Variants of a minibinder against LptC

The target is the LPS export ABC transporter periplasmic protein LptC, from Bacteroidota.

Target sequence: MIRAFWVSMVLLLAAGCKNDLAEIEALNEQLRVDVETAKEVEILYSDSAQVRVRVTGPTMLYHLNRSEPEQEFPDGVNVEFFGPDGEVTSQLTALYGLRRQNKKEVVVRDSVVWKSVEGDTLETEELFWDERREKIYSNKFVVITRPDEVIYGHGFEADQDFSYSRINAIEGRIKVDNPDKQDNP

Starting binder: MIIWLIEGKYRVIIDDPDLVPIPRRYNGKDYLVIYNHNGKKIKVYTEEEIKEKKKSDKIIIEPLD

Co-folded model of the target and the binder:
């Protein structure tokens, strides 16, 4: 009789904990998905209380691959870069973005446009960011437009802050002359 | 520091760049799930915890109104 009583008491205590665990386990089972979705996403990367990068996108798919989680922006991505004064210095847009989290690699594709506030524009169909090497590159056709020239060719490399950049195989350069021309009387 | 603004409903402040917050709805209740760099969920915040603006470790959650 005493042993049966103690066994009954232990079973009752276990039943109470089991109910809480069952609810948590049911939530965990529902959360075992291959892909999570978040809408209207804005991500602010800051350092020393200063925003450095602002990423926005209408749709983010988070792929829960155990070895290679991926953040995918299938409906477009917009990236704003901020200078040390807190002002936007450039903007990058594309119709598609993907970050491979463990590889530290970002790719943007389809109508890739980078614009600086100083009037420089870079256009290409694909751009990679190697976060580990701090390099930005493309193996595709690239057009760089400046206020006074257009440069185009294949292949592009830059440092992450665009302090150094080049087109690997320049195919042409067009200089814009001063359009203001005056006839003397 | 990384601040996530999601669905006009959440502000999630995270010190770890490898953590990803995902809102989830289950049985009519809202949850926020935090995933790590391996795609494993490391924390689940209930609707009540979100409303209480609880802090834990390096994660701060604030509802947007």
């Amino acid at each position: 009789m005493i042993r049966a009583f103690w066994v009954s008491m232990v079973l009752l205590l276990a039943a109470g904990c089991k109910n809480d665990l069952a609810e948590i386990e049911a939530l965990n089972e529902q959360l075992r998905v291959d892909v999570e979705t978040a809408k209207e996403v804005e991500i602010l990367y800051s350092d020393s209380a200063q925003v450095r990068v602002r990423v926005t996108g209408p749709t983010m798919l988070y792929h829960l691959n155990r070895s290679e989680p991926e953040q995918e922006f299938p409906d477009g991505v917009n990236v704003e870069f901020f200078g040390p004064d807190g002002e936007v210095t450039s903007q990058l847009t594309a119709l598609y973005g993907l970050r491979r989290q463990n590889k530290k690699e970002v790719v943007v594709r389809d109508s890739v446009v980078w614009k600086s506030v100083e009037g420089d524009t870079l256009e290409t169909e694909e751009l990679f960011w190697d976060e580990r090497r701090e390099k930005i590159y493309s193996n595709k056709f690239v057009v760089i437009t400046r206020p006074d020239e257009v440069i185009y060719g294949h292949g592009f490399e830059a440092d992450q802050d665009f302090s150094y950049s080049r087109i690997n195989a320049i195919e042409g350069r067009i200089k814009v002359d001063n359009p203001d021309k005056q006839d003397n009387p | 520091m990384i601040i996530w603004l999601i669905e006009g409903k959440y502000r999630v402040i995270i010190d770890d760049p490898d953590l990803v917050p995902i809102p989830r709805r289950y049985n009519g209740k809202d949850y926020l799930v935090i995933y790590n760099h391996n795609g494993k969920k490391i924390k689940v915040y209930t609707e009540e915890e979100i409303k209480e603006k609880k802090k834990s470790d390096k994660i701060i959650i604030e509802p947007l109104d």

All structures and binding outcomes described here are computed predictions, not measurements.

1. Problem: What does I6K, in the binder's first strand, do to the starting design? Solution: Predicted affinity decreases sharply, and the starting design remains the current lead. Ile6 only grazes target Ala38, Lys39 and Glu40, yet with lysine there the binder cannot be placed reliably. Such light contacts do not explain the loss, though a charge may be poorly tolerated here.

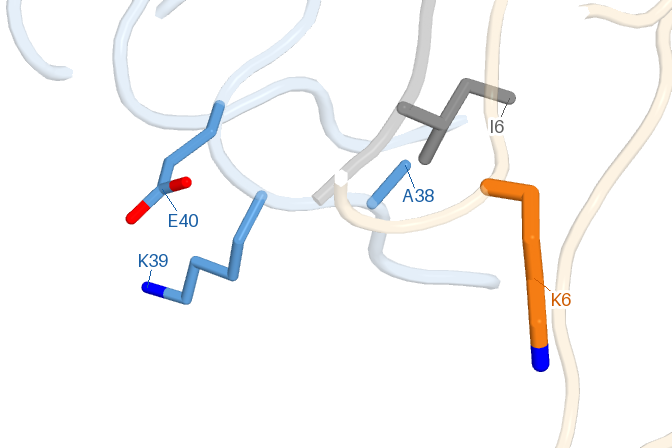
I6K laid onto the earlier design's pose, with the old side chain gray, the new one orange, and target Ala38, Lys39 and Glu40 blue. The close-ups each come from a single predicted structure, whose polar contacts are dashed; the text follows the consensus of the predictions, so the two can differ.

2. Problem: How does the design fare with K41I, in a binder loop? Solution: Predicted binding is stronger, and this variant becomes the current lead. Lys41 touches Leu31 in a target helix, whereas Ile41 rests against both Leu31 and Asn28 of that helix and hydrogen-bonds to Asn28 through its backbone. A nonpolar side chain probably suits the leucine better than a charged one.

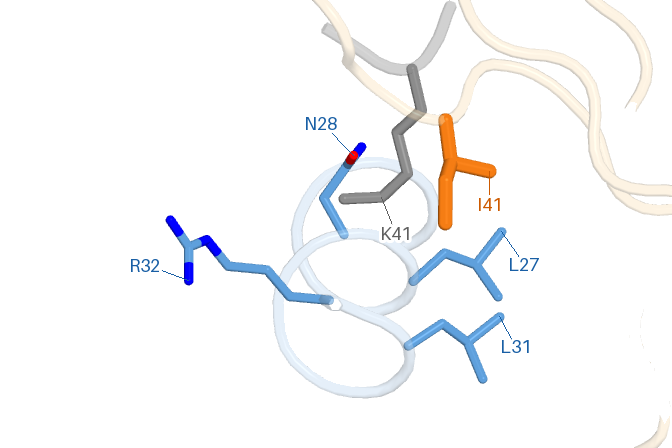
K41I beside target Leu27, Asn28, Leu31 and Arg32.

3. Problem: What follows from V33I, in the binder's fourth strand? Solution: Predicted affinity is about the same, so the mutation is not kept. Val33 has no steady partner, while Ile33 reaches target Ile24. Other contacts with that region of the target are both gained and lost, and may cancel out.

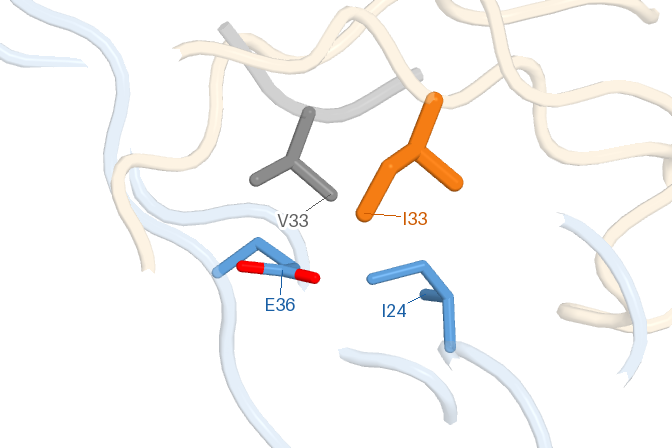
V33I with target Ile24 and Glu36.

4. Problem: What happens with E7V, in the loop after the binder's first strand? Solution: Predicted binding is far weaker, and Glu7 stays. Glu7 lies against target Lys39 and forms backbone hydrogen bonds with target Lys39 and Glu40. Val7 touches target Ala38 instead, the binder shifts, and its Met1 and Ile2 lose their hold on target Ser46 and Tyr45. Valine seems to disturb the pairing between the two backbones.

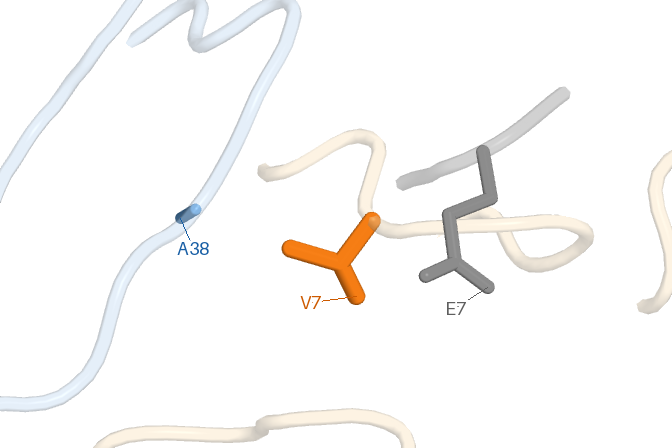
E7V near target Ala38, with the old binder laid onto the new pose.

5. Problem: Y35F removes a hydroxyl from the binder's fourth strand; what is the effect? Solution: Predicted affinity is lower, and tyrosine is retained. Either ring sits against target Glu36, Tyr62 and Leu64, but phenylalanine cannot make tyrosine's hydrogen bond to Glu36. That missing bond is the likely cause, although binder Arg24 and His37 also lose hydrogen bonds.

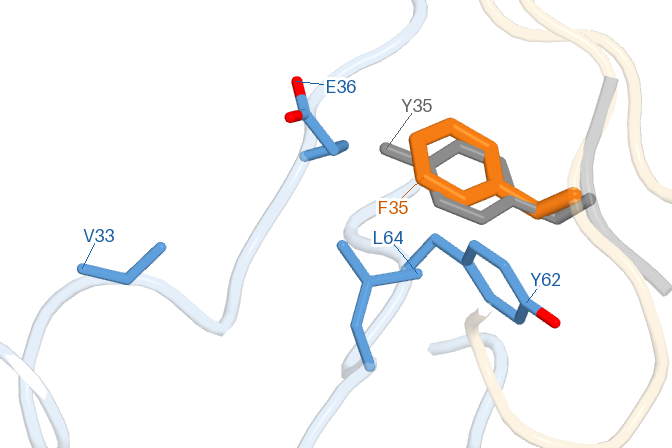
Y35F among target Val33, Glu36, Tyr62 and Leu64.

6. Problem: How does D18V, which takes a charge out of a binder loop, compare with the current lead? Solution: Predicted affinity hardly moves, and Asp18 stays. Valine preserves the backbone hydrogen bond to target Gln101 but gives up the salt bridge to target Lys104. The bridge apparently adds little, as is common for charges exposed to water.

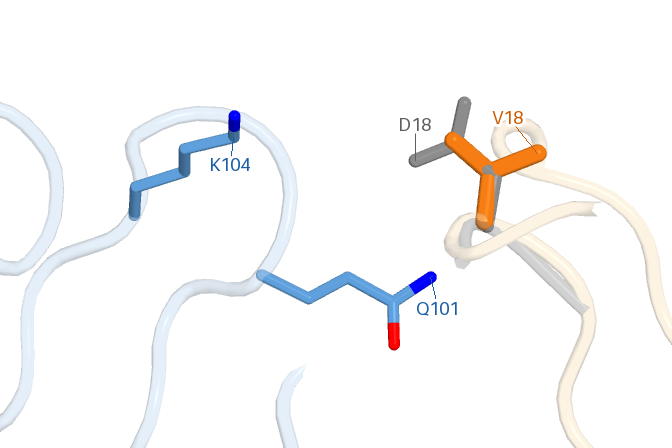
D18V with target Gln101 and Lys104.

7. Problem: What comes of W4Y, an exchange of aromatic residues in the binder's first strand? Solution: There is a large decrease in predicted affinity, so the variant is dropped. Trp4 covers target Val41, Ile43 and Met60. Of these, Tyr4 retains only Ile43, while adding a hydrogen bond to target Gln71. The new bond appears to be poor compensation for tryptophan's broad cover of a hydrophobic patch.

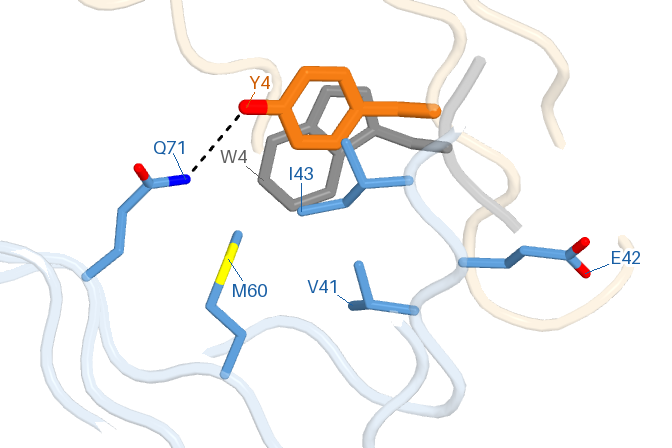
W4Y with target Val41, Glu42, Ile43, Met60 and Gln71.

8. Problem: What does V20F do in the binder's third strand? Solution: It makes predicted binding much weaker and is not kept. Val20 contacts target Tyr62. Phe20 also reaches target Gln101, but binder Asp18 loses its backbone hydrogen bond to that residue, and binder Arg24 loses contacts too. The ring may be too bulky for the site, displacing its neighbours.

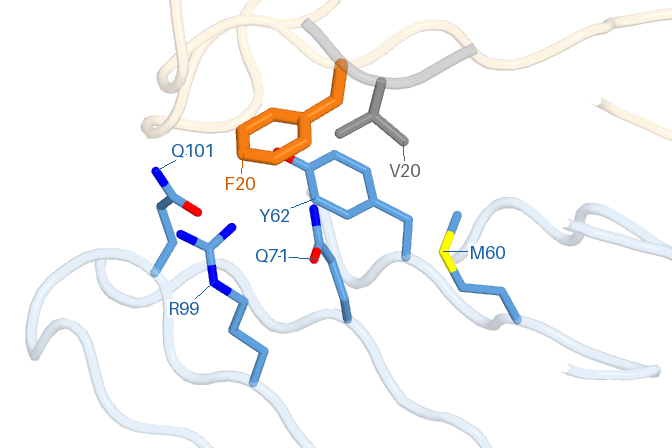
V20F with target Met60, Tyr62, Gln71, Arg99 and Gln101.

9. Problem: Does I3V, in the binder's first strand, alter the prediction? Solution: Predicted affinity is essentially unchanged, and Ile3 stays. Both residues pair with the backbone of target Leu44 and lean against that residue, so isoleucine's extra carbon seems dispensable.

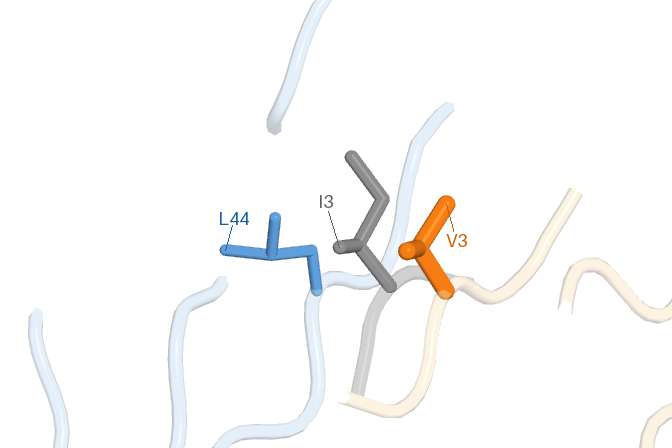
I3V beside target Leu44.

10. Problem: What results from I41M, a further mutation at this binder loop position? Solution: Predicted binding is comparable, and the current lead keeps Ile41. Methionine still touches target Asn28 and Leu31, though the backbone hydrogen bond to Asn28 disappears. This suggests that nonpolar contact with the helix matters more than that bond.

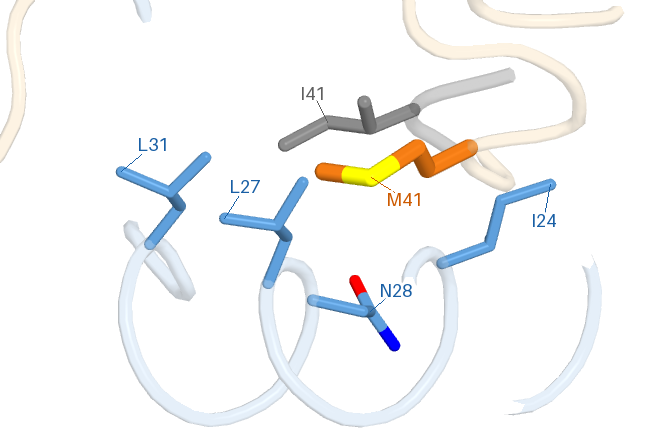
I41M with target Ile24, Leu27, Asn28 and Leu31.

11. Problem: How does Y35L, an aliphatic replacement in the binder's fourth strand, turn out? Solution: Predicted affinity is far lower, so Tyr35 stays. Leucine still meets target Tyr62 and Leu64 but neither touches nor hydrogen-bonds to target Glu36. Taken with the smaller loss from Y35F, this implies that both the ring and its hydroxyl contribute.

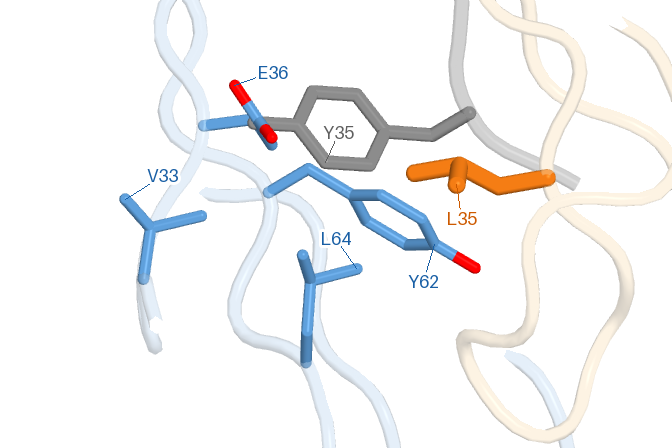
Y35L among target Val33, Glu36, Tyr62 and Leu64.

12. Problem: What is the effect of V20T in the binder's third strand? Solution: Predicted affinity holds roughly level, and Val20 is retained. Threonine, close to valine in shape, maintains the contact with target Tyr62 and adds hydrogen bonds to target Gln71 and Gln101. These may only repay the cost of taking a hydroxyl out of water. Given V20F, size seems to matter more here than polarity.

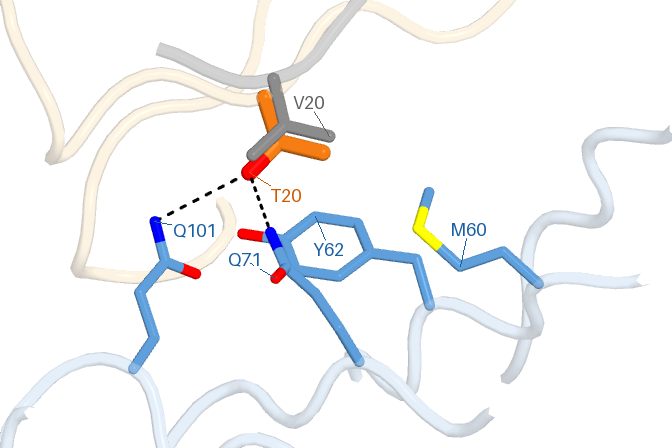
V20T with target Met60, Tyr62, Gln71 and Gln101.

13. Problem: What happens with I22M, further along the same binder strand? Solution: Predicted affinity increases, and the mutation joins K41I in the current lead. Ile22 touches target Glu36 and Tyr62. Met22 keeps both and extends to target Thr37, Ala38 and Met60, while binder Pro23 also settles against Ala38. The longer, flexible side chain probably fills this surface more completely.

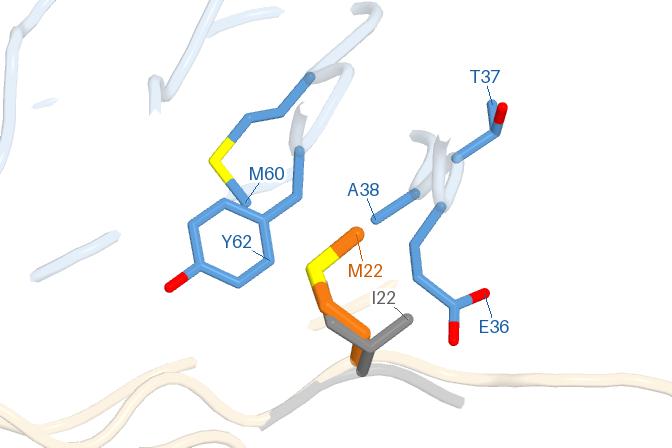
I22M with target Glu36, Thr37, Ala38, Met60 and Tyr62.

14. Problem: How does V33I fare now that the binder carries Met22? Solution: Again predicted binding is about the same, and Val33 stays. Valine only brushes target Glu36, and isoleucine merely skims target Leu31 and Glu36. The position seems too peripheral for an added carbon to count.

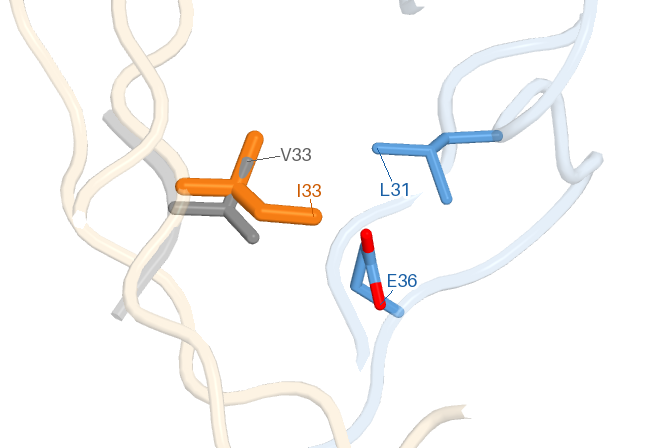
V33I with target Leu31 and Glu36.

15. Problem: What does P63L, in the binder's sixth strand, bring? Solution: Predicted affinity is higher, and this variant becomes the current lead. Neither proline nor leucine makes steady contact with the target. Binder Lys40 comes close to the like-charged target Arg32, which should not help, so the contacts do not explain the gain. Leucine may suit the binder's own strand better, since proline lacks a backbone hydrogen-bond donor.

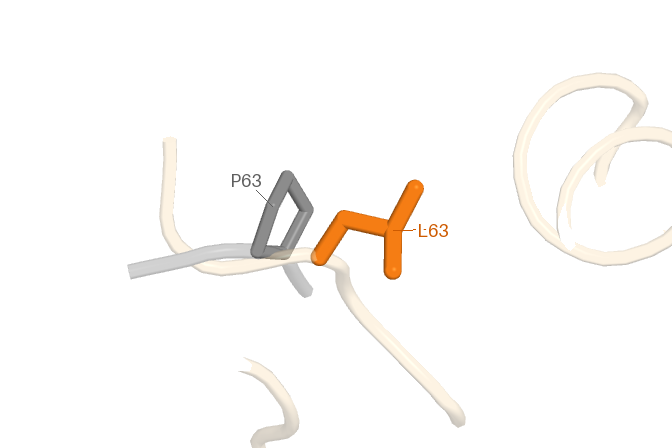
P63L, with no target residue close enough to be drawn.

The best design overall carries K41I, I22M and P63L, and its predicted binding is far stronger than that of the starting design.

Final binder: MIIWLIEGKYRVIIDDPDLVPMPRRYNGKDYLVIYNHNGKIIKVYTEEEIKEKKKSDKIIIELLD

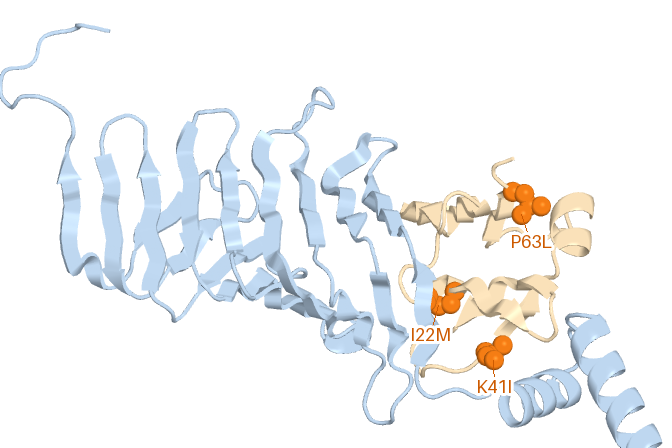
The whole final complex, with the target pale blue, the binder pale orange, and the side chains changed by K41I, I22M and P63L as orange spheres.

The predictions favor a binder whose first strand and following loop pair with the target backbone from Lys39 to Ser46, through binder Met1, Ile3, Leu5 and Glu7. Within that stretch, they favor a broad tryptophan at position 4 over target Val41, Ile43 and Met60. Around target Glu36 and Tyr62, the binder does best with tyrosine's ring and hydroxyl at 35, a flexible methionine at 22, and a small valine or threonine at 20. Nonpolar isoleucine or methionine at binder position 41 suits the target helix, and leucine is preferred to proline at 63, away from the interface.

The binder tolerates valine at 3 or 18 and isoleucine at 33 with little predicted change. The substitutions to avoid, by these predictions, are tyrosine at 4, lysine at 6, valine at 7, bulky phenylalanine at 20, and phenylalanine or leucine at 35.